Researcher: The target is a DUF3244 domain-containing protein from Ekhidna, possibly just one domain of it: MLKLTLLLAFILIGSPVKNEKKDATSSIPSIEFSNPAIEFESGQPVFTKETVATLNKPDSEEVRISINDDVDVSVSSTQIELSSLINLSEGTYTILVQGKNYEETFGFTIK

The starting design is a 73-residue minibinder: SSEERALRYLEEGIETAEEMEDAMEEGVDEDEMYEYLSQLSNLIKFAPPSVQLKLIIIRIIARIMFAAAKAAQ

Predicted complex (target, then binder):
Amino acid sequence: MLKLTLLLAFILIGSPVKNEKKDATSSIPSIEFSNPAIEFESGQPVFTKETVATLNKPDSEEVRISINDDVDVSVSSTQIELSSLINLSEGTYTILVQGKNYEETFGFTIK
Amino acid sequence: SSEERALRYLEEGIETAEEMEDAMEEGVDEDEMYEYLSQLSNLIKFAPPSVQLKLIIIRIIARIMFAAAKAAQ
């Protein structure tokens, strides 16, 4: 069996990509947090309650946002503060953003 | 530092891929494998640009390993 560990070690040892990035404009939505993640749980970044979460959209086309299958709203703004849609208390969140040209799911935890 | 934070994402992605490989060695459970791949996809969406390509490559390698394991069963 090919040793995944050896391949991944090779990737890790290679110099990190310089954080010169291209990313002024994304073609898909993203979520930015004001504070860095404090840990990870099952591939989900974990943030504190004090973190501000902002959903960024590539355009002003109306999209449907579903949060934990509870909240279901339509928004057009290119930047949406998630606290305006739901109280971000302690918990695990799944955000589904459905637009004309994309469908993206985001998972994170607030502690 | 921003480099340290970026490496935390990469480190988590590597750990996830290693757990996936270990699980495949014990027996291929497709639901479990898709869950690991889902975790990698989520990490990529939050990862800083400096490590995002590396995480995408990790996910590709994990998918290839899974496909090979499926073909062998």

Where do they meet?

Modeller: The binder's first two helices cover a largely hydrophobic patch that includes target Phe33, Phe40, Gly43, Phe106 and Phe108. Its first and third helices also meet the target's leucine-rich N-terminal stretch, including Leu4, Leu8 and Leu12. Every structure and binding outcome here is computed, not measured.

Researcher: Binder Leu43 rests on target Phe40 and Gly43, and binder Phe46 on target Phe33, Pro45 and Phe106 through Phe108. Would L43N+F46I, in helix 2, lose grip?

Modeller: Yes, its predicted grip loosens greatly, and no reliable pose emerges. A polar amide and a smaller aliphatic group probably cover this aromatic patch poorly, though the blame cannot be divided.

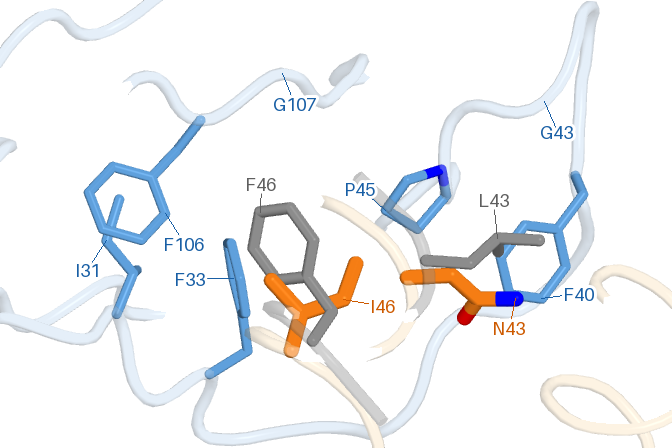
L43N+F46I near target Phe33, Phe40 and Phe106, with old side chains gray, new ones orange and target residues blue. These views use one predicted model apiece and draw its polar contacts as dashes; some don't hold up in repeat predictions, and the text doesn't count them.

Researcher: Binder Gln52, in helix 3, has no consistent target contact. How does Q52E affect affinity?

Modeller: Predicted affinity falls sharply, and the binder's placement becomes uncertain. The added negative charge may be unwelcome, but the starting contacts don't explain it.

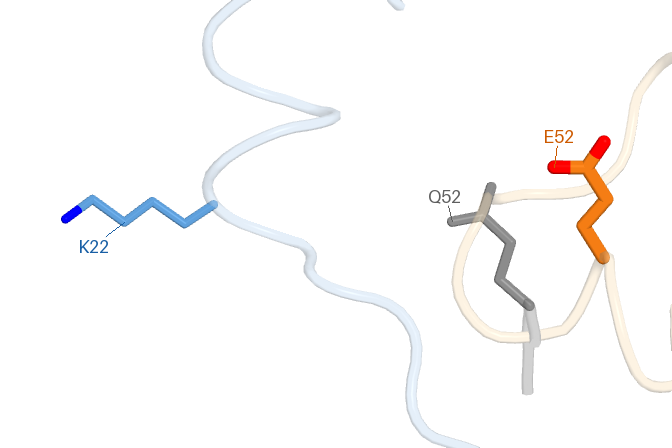
Q52E with target Lys22.

Researcher: Binder Arg8, in helix 1, grazes target Ile38, Glu39 and Phe40. Your verdict on R8D: tighter, looser or the same?

Modeller: Much looser in the prediction, with no dependable pose. Swapping a long positive side chain for a short negative one could bring repulsion from target Glu39.

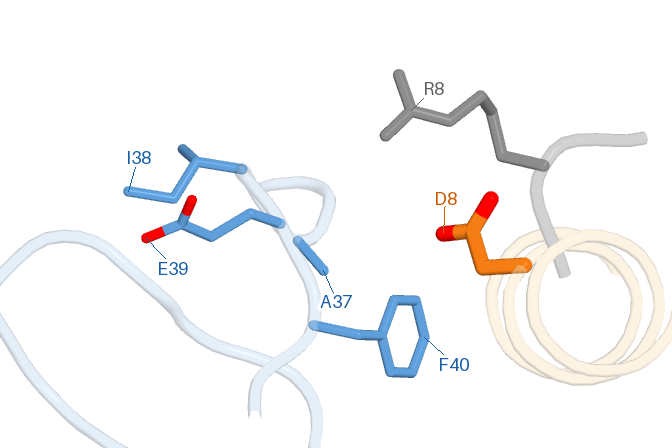
R8D beside target Ile38, Glu39 and Phe40.

Researcher: Binder Tyr9, in helix 1, lies against target Phe40. Would Y9T make the complex more or less stable?

Modeller: Far less stable, as modelled, with no clear binding arrangement. Threonine is probably too short to replace the contact between aromatic rings, and its branching suits a helix poorly.

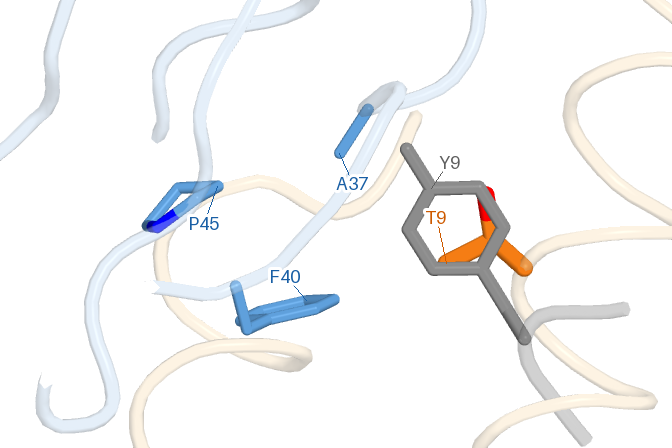
Y9T with target Ala37, Phe40 and Pro45.

Researcher: In helix 1, binder Ile14 touches target Leu8 and Leu12, while binder Glu21 rests on target Leu4 and hydrogen-bonds to its backbone. Does I14V+E21Q improve or spoil binding?

Modeller: It is predicted to do neither, so the starting design stays. Val14 only brushes target Leu8 and Ile11, while Gln21 bonds to the backbone of target Leu2 and leans on Lys3. The new contacts may offset those lost.

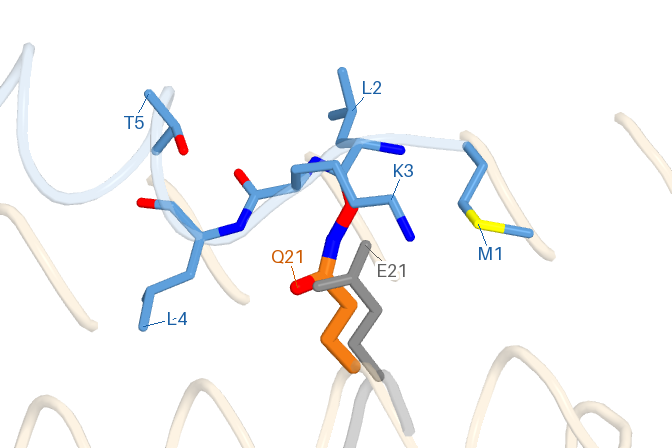
E21Q near target Leu2, Lys3 and Leu4.

Researcher: Would R8K+E15R lose grip? Binder Arg8 skims target Ile38 through Phe40, and binder Glu15, also in helix 1, has no regular partner.

Modeller: No, its predicted grip tightens, making this the best design so far and the base for further mutations. Lys8 grazes target Phe40 and Arg15 makes no lasting contact, so contacts don't explain the gain. A less negative helix might help, but neither mutation can be credited alone.

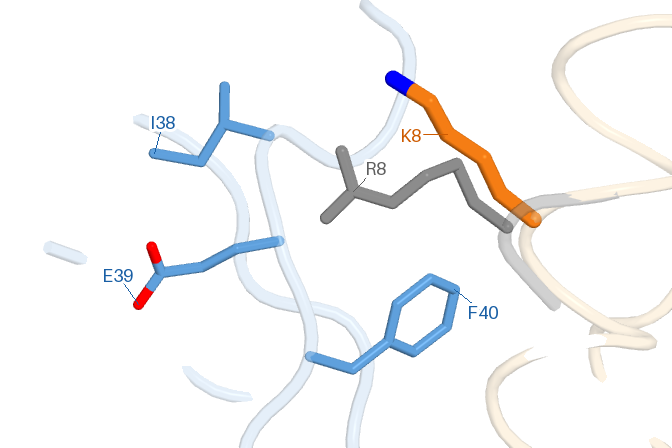
R8K beside target Ile38, Glu39 and Phe40.

Researcher: In that design, binder Lys8 grazes target Phe40, and binder Glu21 only brushes target Leu2 through Thr5. Evaluate the effect of K8H+E21Y on affinity.

Modeller: Computed affinity drops steeply, leaving no trustworthy pose. Histidine gives up most of the positive charge, and tyrosine may be too bulky beside the target's N-terminus. Either could be responsible.

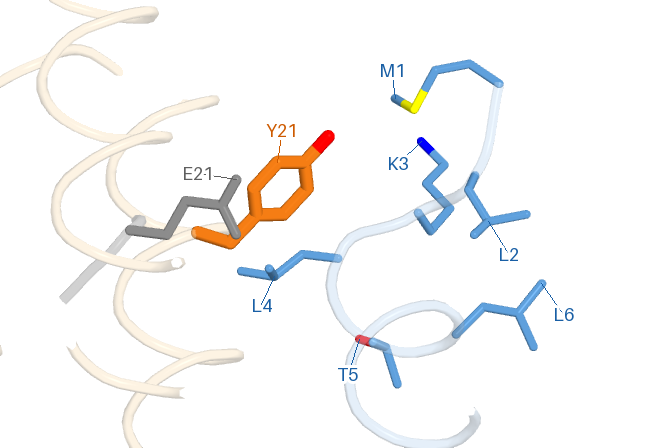
E21Y with target Met1 through Leu6.

Researcher: Binder Leu43 sits against target Phe40 and Gly43. Is L43Y tighter, looser or the same?

Modeller: Far looser, by prediction, and the binder cannot be placed reliably. Leucine seems to fit a space that a larger ring with a polar tip does not.

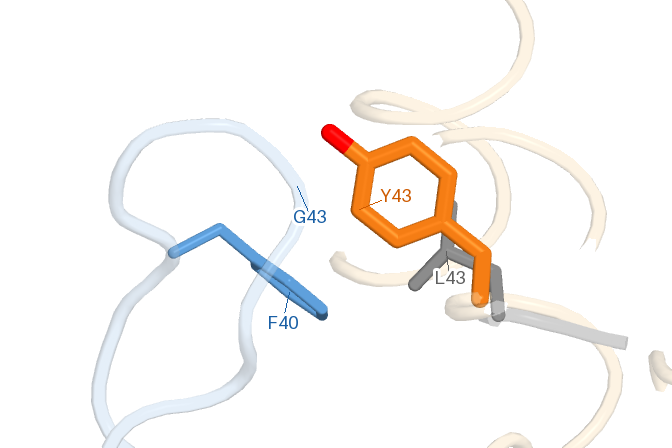
L43Y beside target Phe40 and Gly43.

Researcher: Binder Asn42, in helix 2, hydrogen-bonds to the backbones of target Gly43 and Gly107. Binder Ile61, in helix 3, touches target Thr5. With N42R+I61V, is the complex more or less stable?

Modeller: The modelled complex is much less stable and has no settled pose. Arginine probably cannot reproduce the small amide's bridge between the glycines, although trimming Ile61 may contribute.

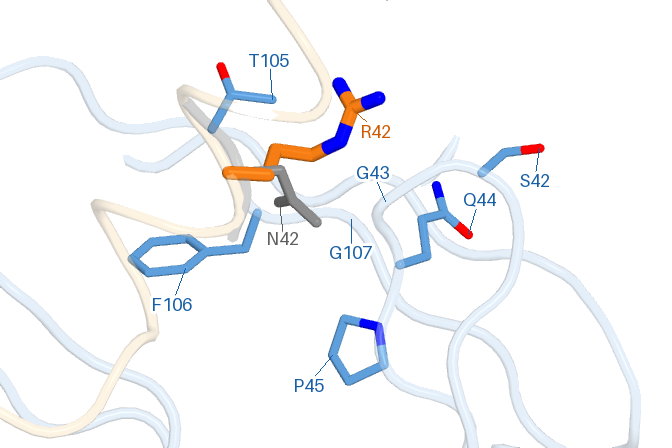
N42R, laid onto the earlier design's pose, near target Gly43, Phe106 and Gly107.

Researcher: Binder Ala17, in helix 1, makes no persistent target contact. Does A17Y tend to improve or spoil binding?

Modeller: Neither, the prediction suggests, and alanine stays. Tyr17 also finds no steady partner, so the ring seems to be accommodated without adding to the interface.

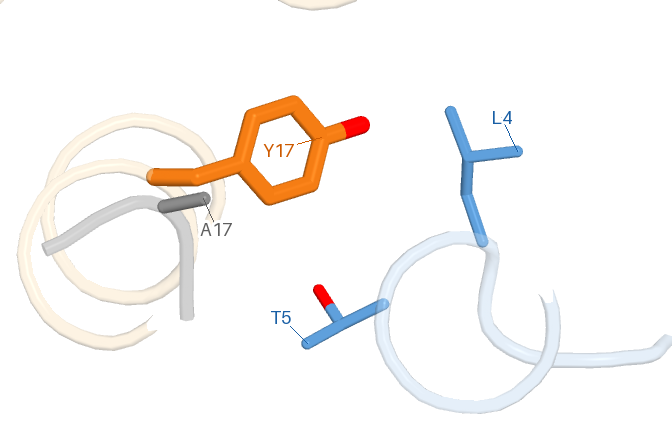
A17Y with target Leu4 and Thr5.

Researcher: Binder Glu12, in helix 1, lies along target Phe40. Would the E12V mutant lose grip?

Modeller: Yes, it is expected to loosen drastically, with no credible pose. Glutamate may lay its methylene groups against the ring while keeping its charge in water, which short, branched valine cannot imitate.

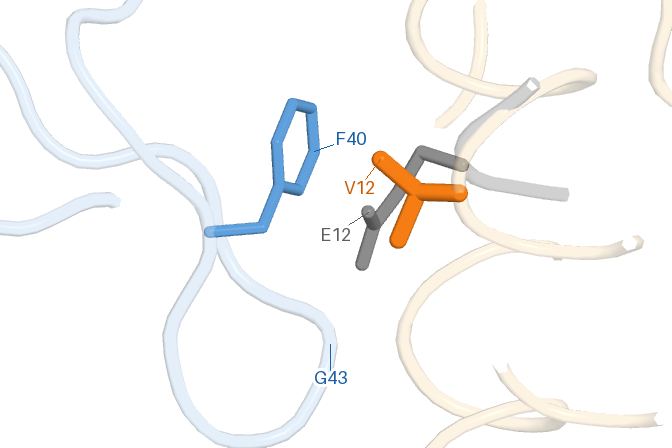
E12V near target Phe40 and Gly43.

Researcher: Binder Gln39, in helix 2, rests on target Ser42 and Gly43. What does Q39L do to affinity?

Modeller: Predicted affinity decreases greatly, and the pose is unresolved. A serine and glycine loop offers mostly polar groups, which plausibly suit an amide better than leucine.

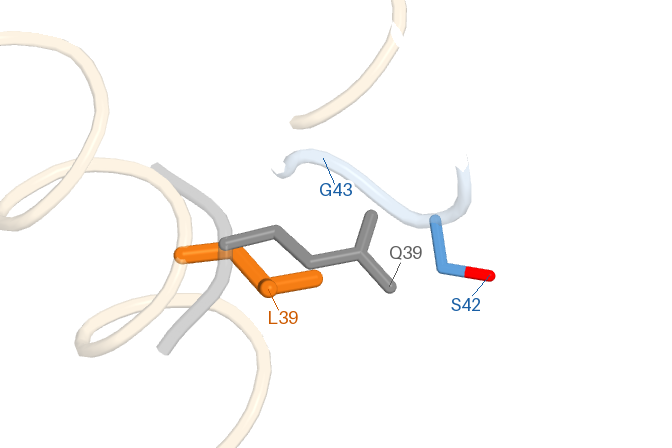
Q39L beside target Ser42 and Gly43.

Researcher: Give a verdict on E12L, which replaces the binder glutamate lying on target Phe40: tighter, looser or the same?

Modeller: Much looser, as computed, without a reliable placement. Leucine is longer than valine and favors helices, so the shared problem is more likely the loss of glutamate's charge or unbranched shape.

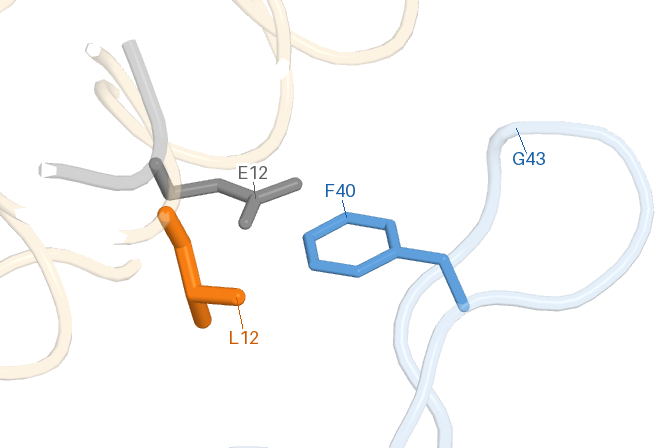
E12L near target Phe40 and Gly43.

Researcher: In the best design so far, binder Ile14 only grazes target Leu6. If I14L went in, would the complex be more or less stable?

Modeller: More stable in the prediction, so the mutation is carried forward. Leu14 settles against target Phe10. Moving the branch away from the backbone may suit the binder's helix and improve its fit to this hydrophobic stretch.

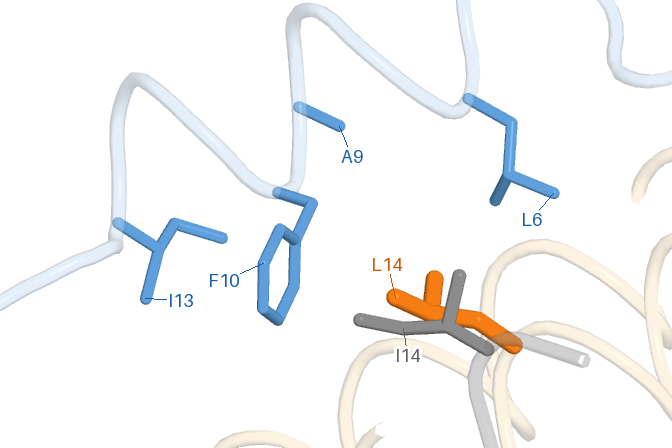
I14L with target Leu6, Ala9, Phe10 and Ile13.

Researcher: Binder Glu25, in helix 1, forms a salt bridge with target Lys3. Does E25S improve or spoil binding?

Modeller: Predicted binding hardly moves, and glutamate stays. Ser25 loses the bridge and gains no steady contact, suggesting that this charge pair contributes little.

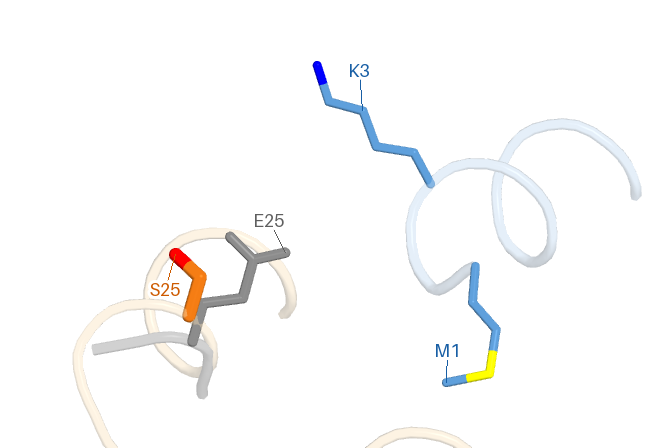
E25S with target Met1 and Lys3.

Researcher: Binder Arg5, early in helix 1, leans on target Pro36. Would R5V lose grip?

Modeller: No, the modelled grip tightens, and R5V joins the best design so far. Val5 still meets target Pro36, though binder Lys54 loses its hydrogen bond to the backbone of target Ser15. A compact nonpolar group may match the proline ring better than flexible, charged arginine.

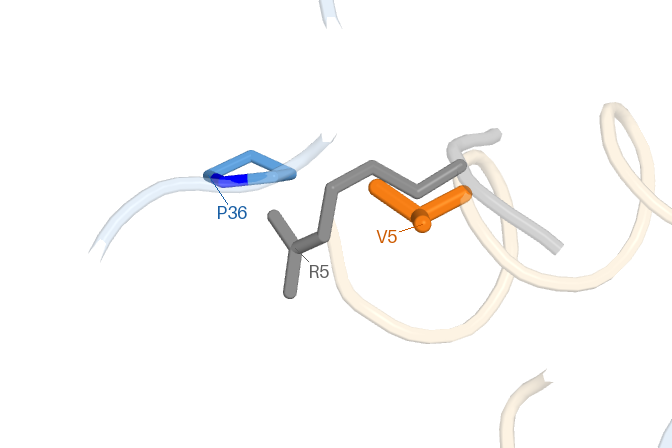
R5V beside target Pro36.

Researcher: Evaluate E25D for affinity. It shortens the binder side chain paired with target Lys3.

Modeller: There is no discernible effect on predicted affinity, so it is not kept. Asp25 preserves the salt bridge. Since serine does about as well without it, the bridge appears dispensable.

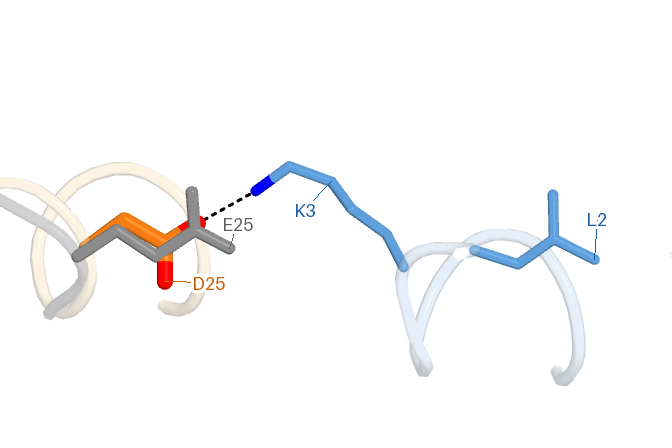
E25D with target Leu2 and Lys3.

Researcher: Binder Leu14 now nestles against target Leu8, Ala9 and Ile13, and binder Leu43 against target Phe40 and Gly43. Is L14M+L43P tighter, looser or the same?

Modeller: Far looser, by prediction. Met14 keeps only target Ala9 and Pro43 only target Gly43, although binder Glu12 gains a hydrogen bond to that glycine's backbone. Both positions shed hydrophobic contact, and proline may distort helix 2, but their effects cannot be separated.

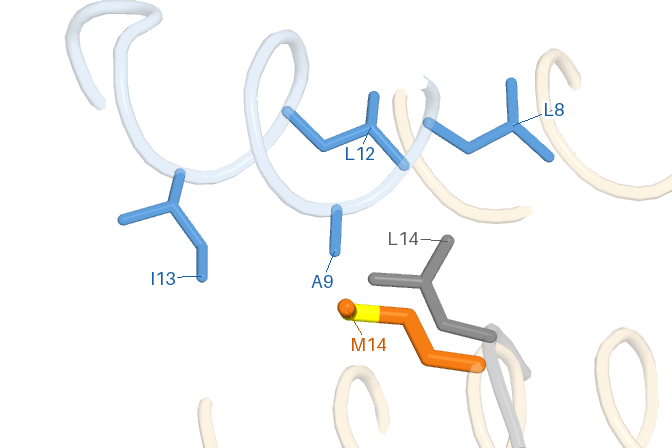
L14M among target Leu8, Ala9, Leu12 and Ile13.

Researcher: Binder Glu12 rests on target Phe40, and binder Leu14 on target Leu8, Ala9 and Ile13. Would E12K+L14I make the complex more or less stable?

Modeller: Much less stable, as computed. Lys12 still touches target Phe40, but the pose shifts, Ile14 meets target Phe10, and binder Leu43 leaves target Gly43. Reversing the charge and undoing I14L may both contribute.

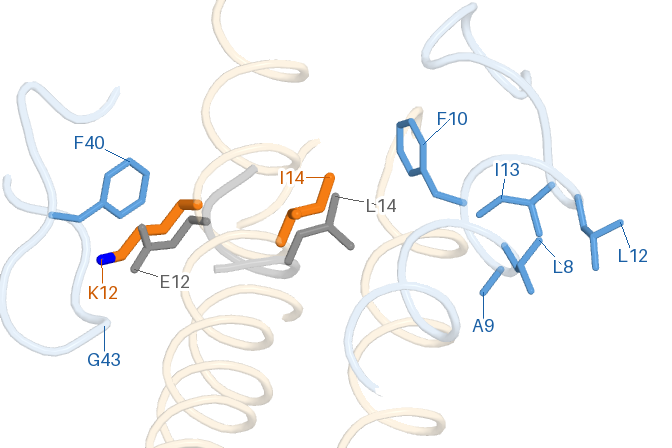
E12K+L14I with target Leu8, Phe10, Ile13, Phe40 and Gly43.

Researcher: Which design is best overall?

Modeller: The one carrying R5V+R8K+I14L+E15R. It has a confidently modelled interface and is predicted to bind far better than the start: SSEEVALKYLEEGLRTAEEMEDAMEEGVDEDEMYEYLSQLSNLIKFAPPSVQLKLIIIRIIARIMFAAAKAAQ

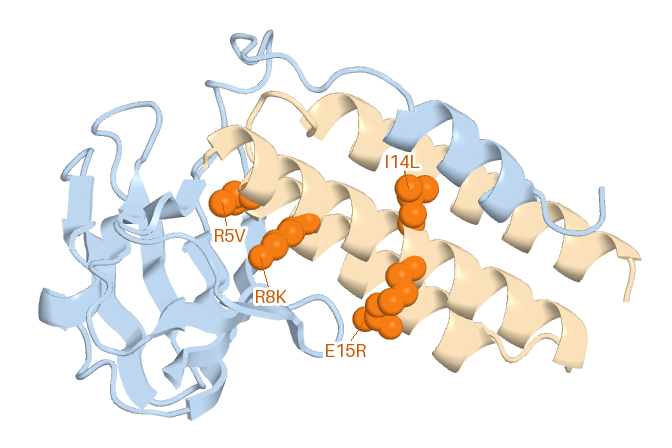
The whole final complex, with the target pale blue, the binder pale orange and side chains that differ from the start as orange spheres.

Researcher: What does this target want from a binder?

Modeller: The predictions favor close-fitting cover for its phenylalanines: aromatic Tyr9, medium-sized Leu43 and Glu12 from the binder around target Phe40, and binder Phe46 among target Phe33, Phe106 and Phe108. Polar binder residues complete that patch, with Gln39 on the loop, Asn42 bridging glycine backbones and Lys45 pairing with target Glu104. Phe46 and Asn42 change only in double mutants, and Lys45 is untested, so their importance is partly inferred from contacts.

They also favor a compact nonpolar residue at binder position 5 against target Pro36, and leucine at 14 against the target's hydrophobic helix, which binder Ile58, Ile61 and Met65 also cover. Binder Lys8 and Arg15 are favored as a pair, while positions 17 and 25 tolerate the changes tried.

On the binder, the predictions argue against acids at 8 or 52, threonine at 9, valine or leucine at 12, leucine at 39 and tyrosine at 43. Even on this oily target, several polar side chains appear worth keeping.